# A nanobody on a SocA-like Panacea domain: how its loops meet the target

## The starting design and how it sits

The target is an antitoxin SocA-like Panacea domain-containing protein from an archaeon; the chain used may be one domain of it. The binder is a nanobody of 114 residues, and both chains are numbered sequentially from their first residue.

Target sequence: MYEKDIVAYLLRECGGLHPFHISRIVALLDMKYLEEKGKKLTEVDYQKTPYGFYSNKIPEILNELPVEKVEEEGYKYLKLKDDANLKIELPKEIEEKINELLDEICELSDEELNKRIIQSKYYQML

Starting nanobody: QVQLVESGGGLVQVGGSLRLSCVVSGSVYDFLTMGWYRQAPGKRREMVADIIGGVLTFYAGSVKGRFTISRDNAKKTSYLQMNNVKPEDTGVYYCRLEFIDDYWGQGTQVTVSS

The two are predicted to dock like this:
């Protein structure tokens, strides 16, 4: 499965992300694959909460990656370490789908990103 | 309403150990990122440790190797195990639940004495 490479790709392309955003992006990617191909791309599972969801799998994946936490006044995220010797190998089709998704969501607020997922058919199946 | 309640603070001798607990109550979006901060007299509040999920941890350099953060998701509880404490560890320790909105506990005093 591609979970580790997907998360590494997201961190590299976005320059860093909060775990909240990582989990939402992966969920949206799985939703797109379900809609288009009939099955999820990843084996990441989610637990519903009253206003959202969480996954223990995303932190487990991050723990396998060379990440560091950046904490700037009022802003927190995880990024790949500058000197990480990490090779990211994804099929070009998957990279293209991720890039399309990132373009769709790049200006969304945290609330709108969460809303898009909780209104999805994928969330209803959880 | 979301509430964070710390416990386990108190007096501890240099080189000793203390375990802090933080229980989260109320409805939240998730419990993914929990942390511990501290504030010593005359200093600003500083990060001590964060835990993301059950495995990913970050520590301030001054506590690395001596403190361990952990969590129990079923109990909605975060723990800070403080070992080999030093006088500089004295302060008010605050639990934090990091999400879209930050939630903070009231704080629990830790005093390291010789």
């Amino acid at each position: 499965m591609y979970e580790k490479d997907i998360v590494a790709y997201l961190l590299r392309e976005c320059g860093g992300l909060h775990p909240f955003h990582i989990s939402r992006i992966v969920a949206l990617l799985d939703m797109k694959y379900l809609e288009e191909k009939g099955k999820k791309l990843t084996e990441v599972d989610y637990q519903k909460t009253p206003y959202g969801f969480y996954s223990n799998k995303i932190p487990e994946i991050l723990n396998e990656l060379p990440v560091e936490k950046v904490e700037e006044e009022g802003y927190k995220y995880l990024k790949l370490k500058d000197d990480a010797n990490l090779k990211i190998e994804l099929p070009k089709e998957i990279e293209e789908k991720i890039n399309e998704l990132l373009d769709e969501i790049c200006e969304l607020s945290d609330e709108e990103l969460n809303k898009r997922i909780i209104q999805s058919k994928y969330y209803q199946m959880l | 309403q979301v509430q964070l309640v710390e416990s386990g603070g108190g007096l501890v001798q240099v080189g000793g150990s203390l375990r802090l607990s933080c229980v989260v109550s109320g409805s939240v979006y998730d419990f993914l990122t929990m942390g511990w901060y501290r504030q010593a007299p005359g200093k600003r509040r500083e990060m001590v440790a964060d835990i993301i999920g059950g495995v990913l941890t970050f520590y301030a350099g001054s506590v690395k190797g001596r403190f361990t953060i952990s969590r129990d998701n079923a109990k909605k509880t975060s723990y800070l195990q403080m070992n080999n404490v030093k006088p500089e560890d004295t302060g008010v320790y605050y639990c934090r639940l990091e999400f879209i909105d930050d939630y903070w506990g009231q704080g629990t005093q830790v005093t390291v004495s010789s």

Nothing here was tested at the bench: the structures, like every effect on binding, are a model's predictions.

In the starting design, all three binding loops touched the target. From CDR1, Tyr29 lay against target Tyr51 and its backbone hydrogen-bonded to Thr49, Asp30 paired with target Arg24, and Leu32 met Pro19 and Pro59. In CDR2, Ile52, Val55 and Leu56 covered a patch including Pro59 and Leu62, while Phe58 sat among Glu68, Lys69 and Leu78. Asp50 formed a salt bridge with Lys69 but lay near Glu71, a like charge. In CDR3, Phe99 and Ile100 reached target Phe20, and Glu98 bridged Lys69 and Lys76. Arg96 sat close to Lys76, positive beside positive.

## CDR1 and the acidic residues facing the lysines

The first design combined Leu32Ile in CDR1 with Asp102Glu in CDR3. The pair was predicted to be damaging, so the starting design remained the incumbent. Leu32 had touched target Pro19 and Pro59; Asp102 had no steady partner. The model could not place the variant reliably, and since both edits are conservative, the contacts offer no clear reason.

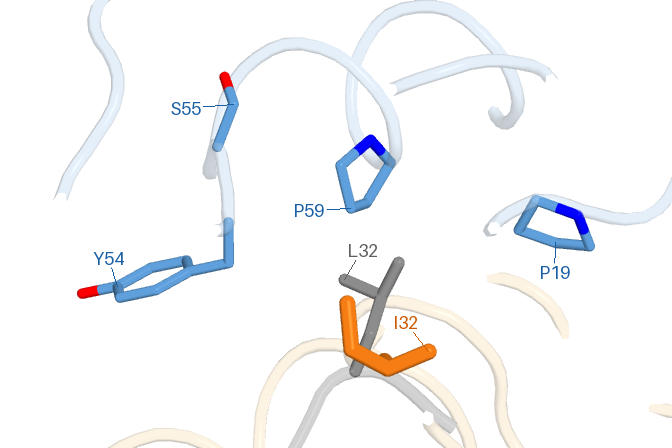
Close-up of Leu32Ile, old side chain gray and new one orange, with target Pro19, Tyr54, Ser55 and Pro59 in blue. Dashes in these pictures mark polar contacts in a single prediction; some don't hold up in repeat predictions, and the text doesn't count them.

Asp50Val and Glu98Asn came next, in one design. Together they were predicted to be damaging, and the incumbent stood. Asp50 had paired with target Lys69, and Glu98 with Lys69 and Lys76. Both edits removed a negative charge facing lysines, which probably contributed, although the new pose was too uncertain to show what replaced those contacts.

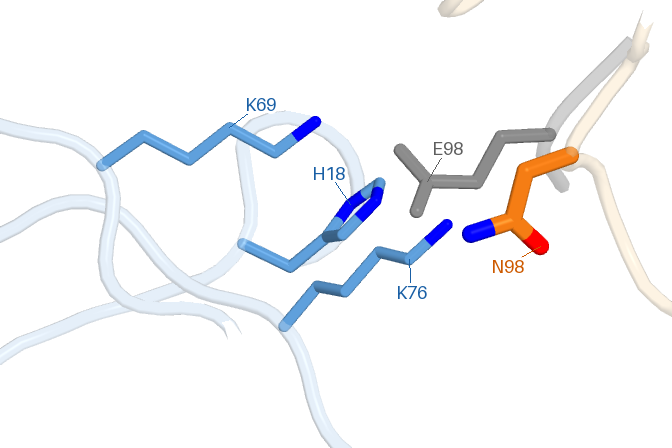
Close-up of Glu98Asn, laid onto the earlier design's pose, with target His18, Lys69 and Lys76.

Tyr29Gly was then tried alone. This edit, too, was predicted to be damaging, and it was dropped. Tyr29 had rested on target Tyr51 while its backbone hydrogen-bonded to Thr49. Glycine has no side chain to cover Tyr51, a likely reason for the loss, though the variant had no trustworthy pose.

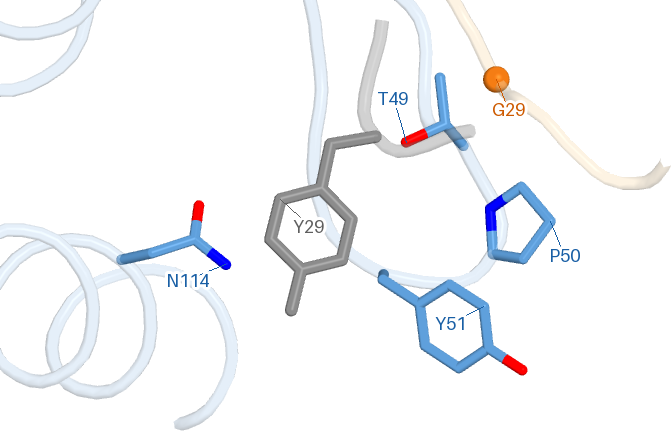
Close-up of Tyr29Gly, laid onto the earlier design's pose, with target Thr49, Pro50, Tyr51 and Asn114.

## Hydrophobic side chains across the three loops

A broader design joined Leu32Ile, Thr57Ile, Phe58Leu and Phe99Leu. The set was predicted to be damaging, leaving the incumbent unchanged. Phe58 had packed against target Glu68, Lys69 and Leu78, and Phe99 against Phe20; Thr57 had no steady contact. Two aromatic rings were lost at once, which may have thinned the interface, but no single edit can be blamed, and the pose was unreliable.

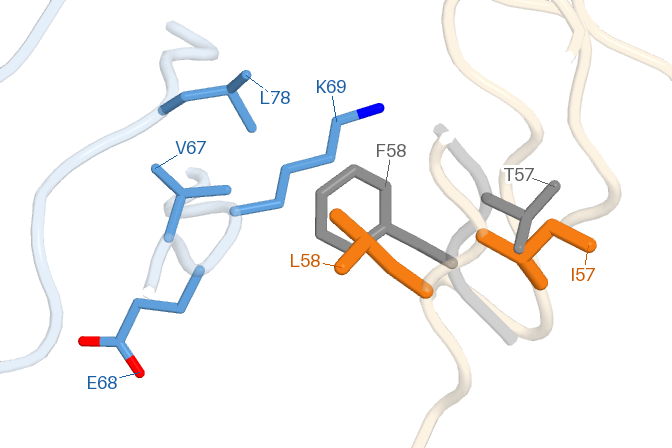
Close-up of Phe58Leu and Thr57Ile, with target Val67, Glu68, Lys69 and Leu78.

The following design carried Leu32Phe, Thr33Ile, Phe99Leu and Asp102Glu. This combination was predicted to be advantageous and became the incumbent. The nanobody shifted on the target. Phe32 lost the contacts with Pro19 and Pro59, Leu99 moved from Phe20 to Tyr51, and Ile33 merely grazed His18, as Thr33 had. Glu102 found no steady partner, and Glu98 lost its contacts with Lys76. This tally does not explain the gain, and its source among the four edits is unknown.

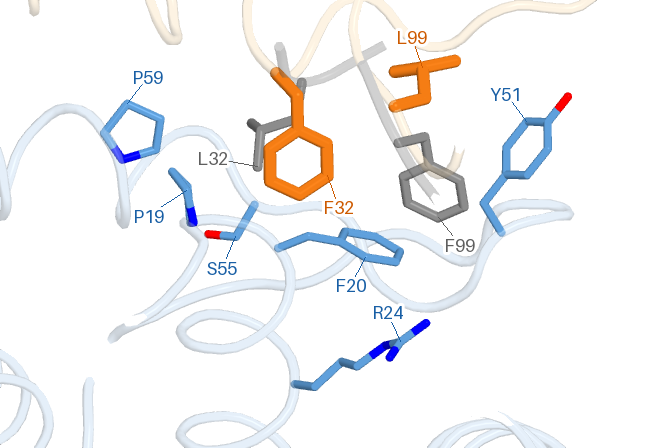
Close-up of Phe99Leu and Leu32Phe, with target Pro19, Phe20, Arg24, Tyr51, Ser55 and Pro59.

Leu99Ile tested the new CDR3 residue by itself. The edit was predicted to be tolerated, with little change either way, and Leu99 was kept. Both side chains packed on target Tyr51, and Asp50 gained packing on Lys69. Leucine and isoleucine are similar in size and equally nonpolar, which probably explains the near tie.

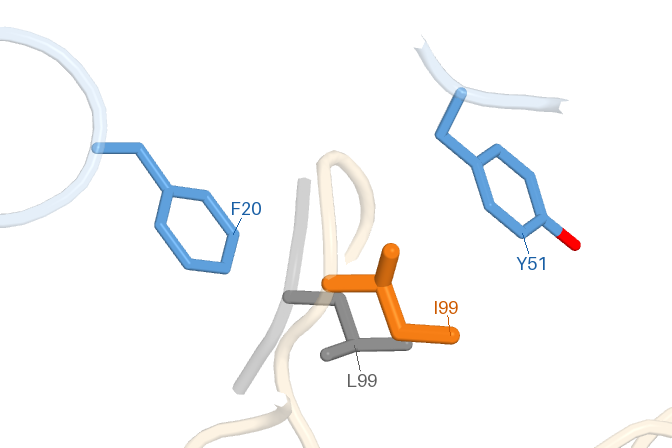
Close-up of Leu99Ile, with target Phe20 and Tyr51.

Phe32Ala, Phe58Asn and Ile100Arg were then made together. As a set they were predicted to be severely damaging, and the incumbent was retained. Phe32 had no steady contact to lose, but Phe58 packed on target Glu68, Lys69 and Leu78, and Ile100 on Tyr51. Putting polar or charged groups in place of those two nonpolar side chains may have hurt, though the effects cannot be separated and the pose was unclear.

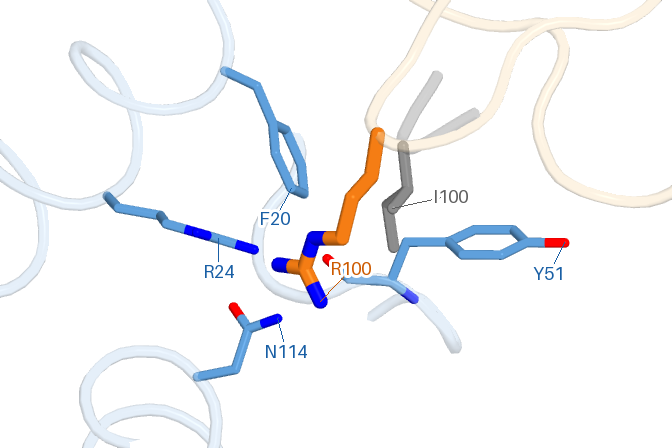
Close-up of Ile100Arg, laid onto the earlier design's pose, with target Phe20, Arg24, Tyr51 and Asn114.

## CDR3 beside Lys76, and the CDR2 aromatic

Arg96Leu was a single edit in CDR3. It was predicted to be advantageous and became the incumbent. Arg96 had lain against target Lys76, two positive charges side by side; Leu96 made only slight contact there. Removing that repulsion is the likely reason. Glu98 also regained its salt bridge with Lys76, and Asp50 packed on Lys69.

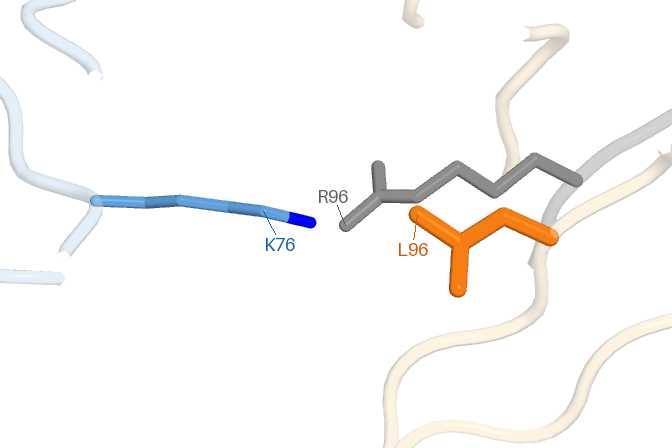
Close-up of Arg96Leu, with target Lys76.

Tyr29Phe, Phe31Leu, Phe58Leu and Glu102Asp formed the next design. The group was predicted to be severely damaging and was set aside. Tyr29 lost its packing on target Pro50, Phe31 its contacts with Thr49 and Tyr54, and Ile52 its hold on Pro19. Leu58 kept only faint contact with Lys69 and Leu78, where Phe58 had also covered Val67 and Glu68. Asp102 preserved the salt bridge with Lys76, and new polar contacts reached Lys69 from Tyr37 and Glu98. The lost nonpolar packing probably outweighed them.

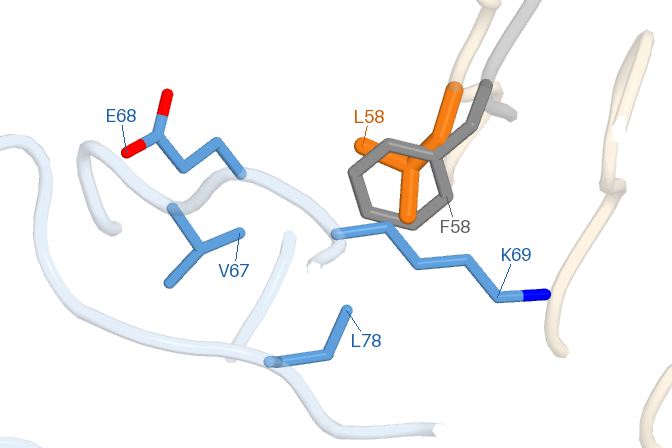
Close-up of Phe58Leu, with target Val67, Glu68, Lys69 and Leu78.

Another design brought together Phe32Ile, Thr57Ile and Ile100Gly. The trio was predicted to be advantageous, and it became the incumbent. Ile32 now packed on target Phe20 and Tyr54, where Phe32 had no steady contact. Ile57 still touched nothing consistently, while Gly100 gave up the packing on Tyr51 for a slight touch on Phe20. The new contacts at Ile32 may have helped, but the trio was never split.

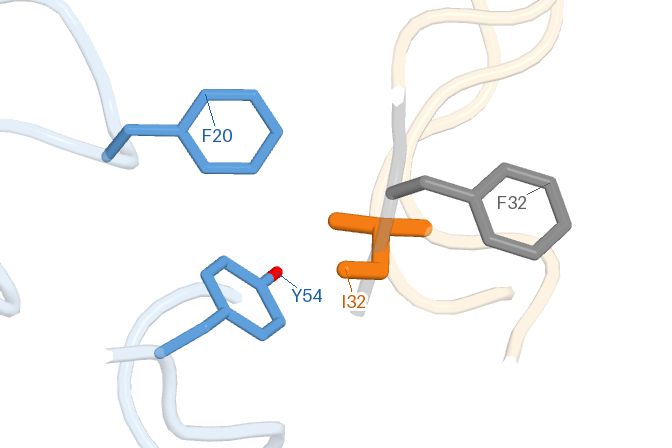
Close-up of Phe32Ile, with target Phe20 and Tyr54.

Phe58Trp changed the CDR2 aromatic alone. It was predicted to be severely damaging, so Phe58 stayed. Phe58 had packed on target Val67, Glu68, Lys69 and Leu78. Tryptophan is also aromatic but larger, so the site may lack room for it; with no dependable pose, that remains a guess.

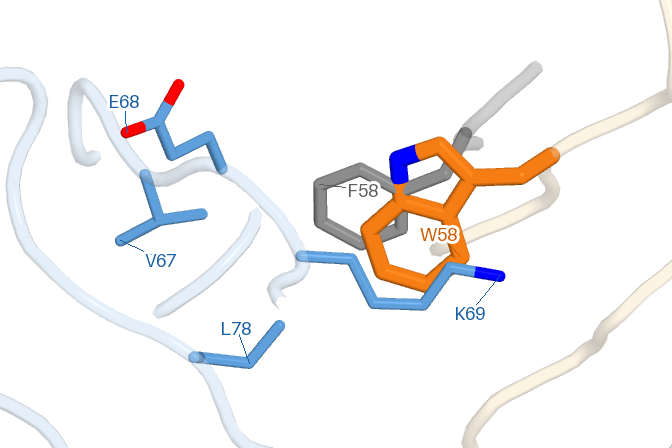
Close-up of Phe58Trp, with target Val67, Glu68, Lys69 and Leu78.

Phe58Glu followed, paired with Glu98Val. Together these were predicted to be severely damaging, and neither was kept. The first put a charge where a nonpolar ring had met target Val67 and Leu78; the second removed the acid that paired with Lys76 and hydrogen-bonded to His18. Either mismatch could have contributed, but the model gave no firm placement.

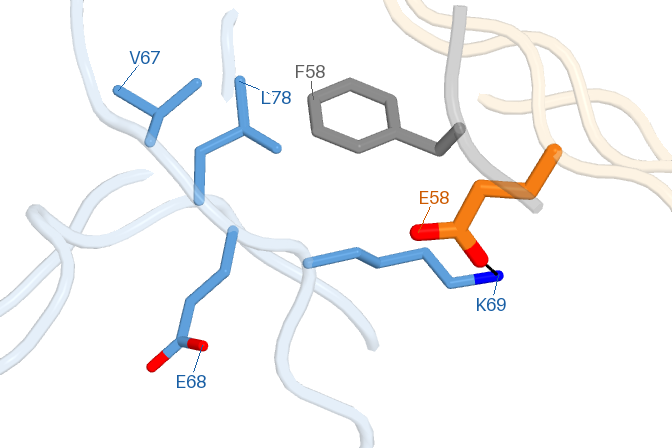
Close-up of Phe58Glu, with target Val67, Glu68, Lys69 and Leu78.

## The CDR1 tip and the end of CDR3

Ile32Leu returned position 32 to its original residue. This was predicted to be tolerated, with no real change, and the incumbent kept Ile32. Leu32 held its packing on target Phe20 but lost that on Tyr54. The two side chains are alike in size and polarity, which probably made them interchangeable here.

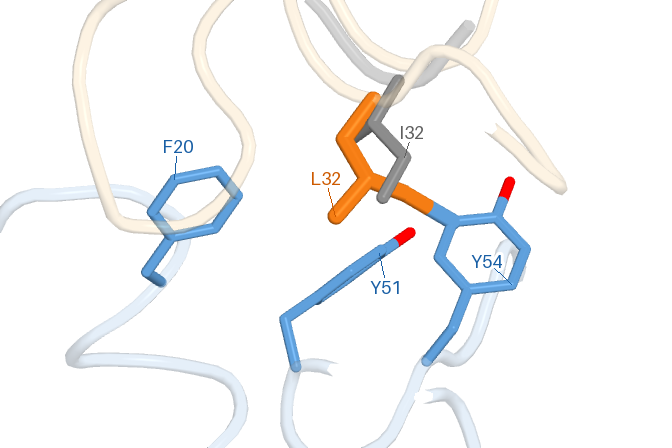
Close-up of Ile32Leu, with target Phe20, Tyr51 and Tyr54.

Glu102Pro was made on its own. The edit was predicted to be severely damaging, and Glu102 remained. Proline carries no charge, so the salt bridge with target Lys76 disappeared, the likeliest reason for the drop. Asp50 also lost its packing on Lys69, and a new hydrogen bond from Tyr103 to Tyr51 did not compensate.

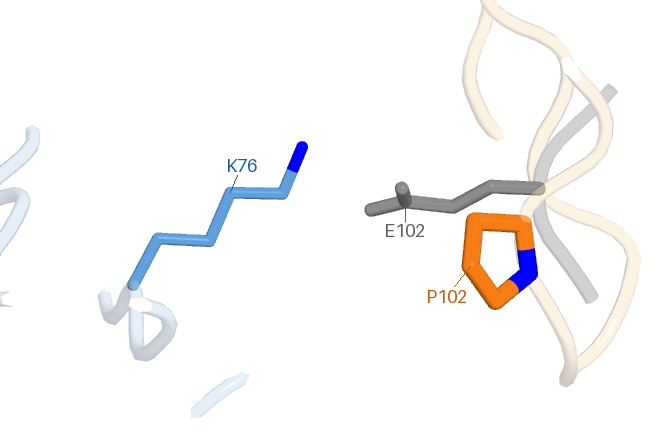
Close-up of Glu102Pro, with target Lys76.

Phe31Leu and Asp101Pro were combined. The pair was predicted to be advantageous and became the incumbent. Residue 31 had no steady contact before or after, whereas Pro101 packed on target Tyr51, which Asp101 had not touched. Tyr29 packed there too, and Tyr103 hydrogen-bonded to it, at the cost of a hydrogen bond from Tyr37 to Lys76. Better cover of Tyr51 may explain the gain, though the edits were not tested apart.

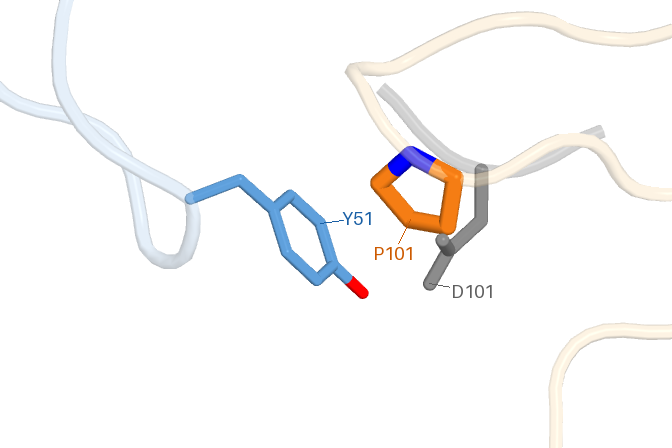
Close-up of Asp101Pro, with target Tyr51.

Ile33Tyr, Asp50Glu and Val55Pro made up another design. The three were predicted to be damaging, and the incumbent was unchanged. Tyr33 added target His18 and Pro19 to the contact with Phe20, Glu50 bridged Lys76 as well as Lys69, and Pro55 exchanged Pro59 for Asn63. Tyr29 lost Pro50, and Tyr37 lost its packing on Glu71. With so many contacts gained, the contacts do not account for the result.

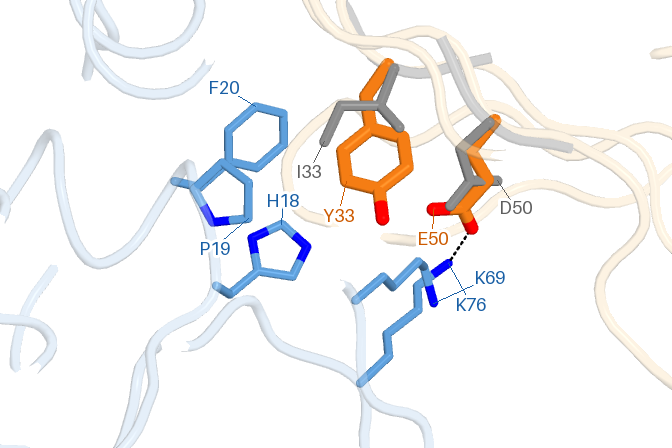
Close-up of Ile33Tyr and Asp50Glu, with target His18, Pro19, Phe20, Lys69 and Lys76.

Gly100Leu was a single edit in CDR3. It was predicted to be damaging and was not adopted. Leu100 packed on target Phe20 and Asp110, and Ile33 gained Pro19, but Pro101 and Tyr103 both lost their contacts with Tyr51. The bulkier residue probably cost more at Tyr51 than it earned at Phe20.

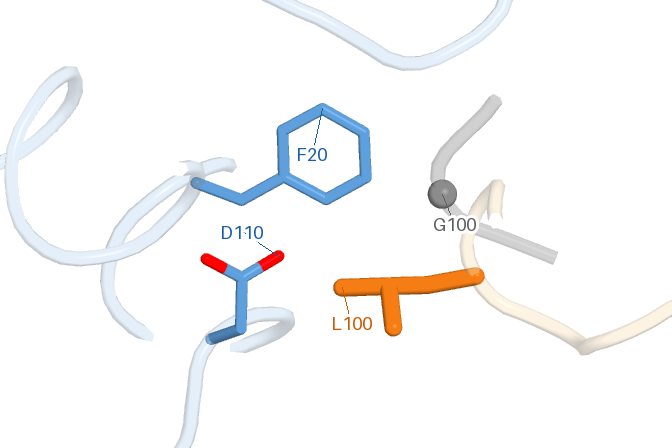
Close-up of Gly100Leu, with target Phe20 and Asp110.

The best design overall was therefore the one that introduced Phe31Leu and Asp101Pro. It was predicted to be far better than the starting design, with a confidently modelled interface.

Final nanobody: QVQLVESGGGLVQVGGSLRLSCVVSGSVYDLIIMGWYRQAPGKRREMVADIIGGVLIFYAGSVKGRFTISRDNAKKTSYLQMNNVKPEDTGVYYCLLELGPEYWGQGTQVTVSS

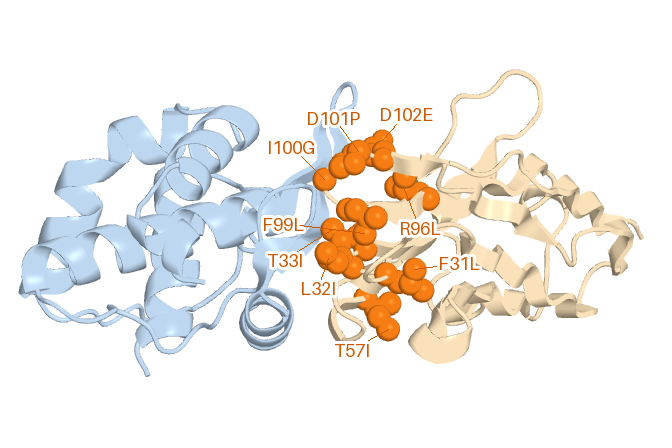
The whole final complex, target pale blue and binder pale orange, with side chains that differ from the start as orange spheres.

## What this target wants from a binder

The predictions favor a nonpolar core flanked by acids. At position 58, phenylalanine suits the patch of target Val67, Glu68, Lys69 and Leu78. Tryptophan alone was predicted to be severely damaging, and leucine, asparagine and glutamate appeared only in damaging combinations. Ile52, Val55 and Leu56 cover the neighboring surface around Pro59 and Leu62.

Near target Phe20 and Tyr54, position 32 accepts isoleucine or leucine about equally. Tyr51 wants nonpolar or aromatic cover: Tyr29 should keep its side chain, position 99 takes leucine or isoleucine, and Pro101 looks useful, though it was tested only alongside Phe31Leu. Between them, glycine at position 100 is favored over leucine.

Lys69 and Lys76 call for negative charge. Glu102 has the clearest support, since proline there was predicted to be severely damaging; Asp50 and Glu98 probably matter too, but their replacements were always tested with other edits. What to avoid is a positive charge at position 96, beside Lys76, where leucine was predicted to be better than arginine. Extra contacts are no guarantee either: some designs gained them and were still predicted to be worse.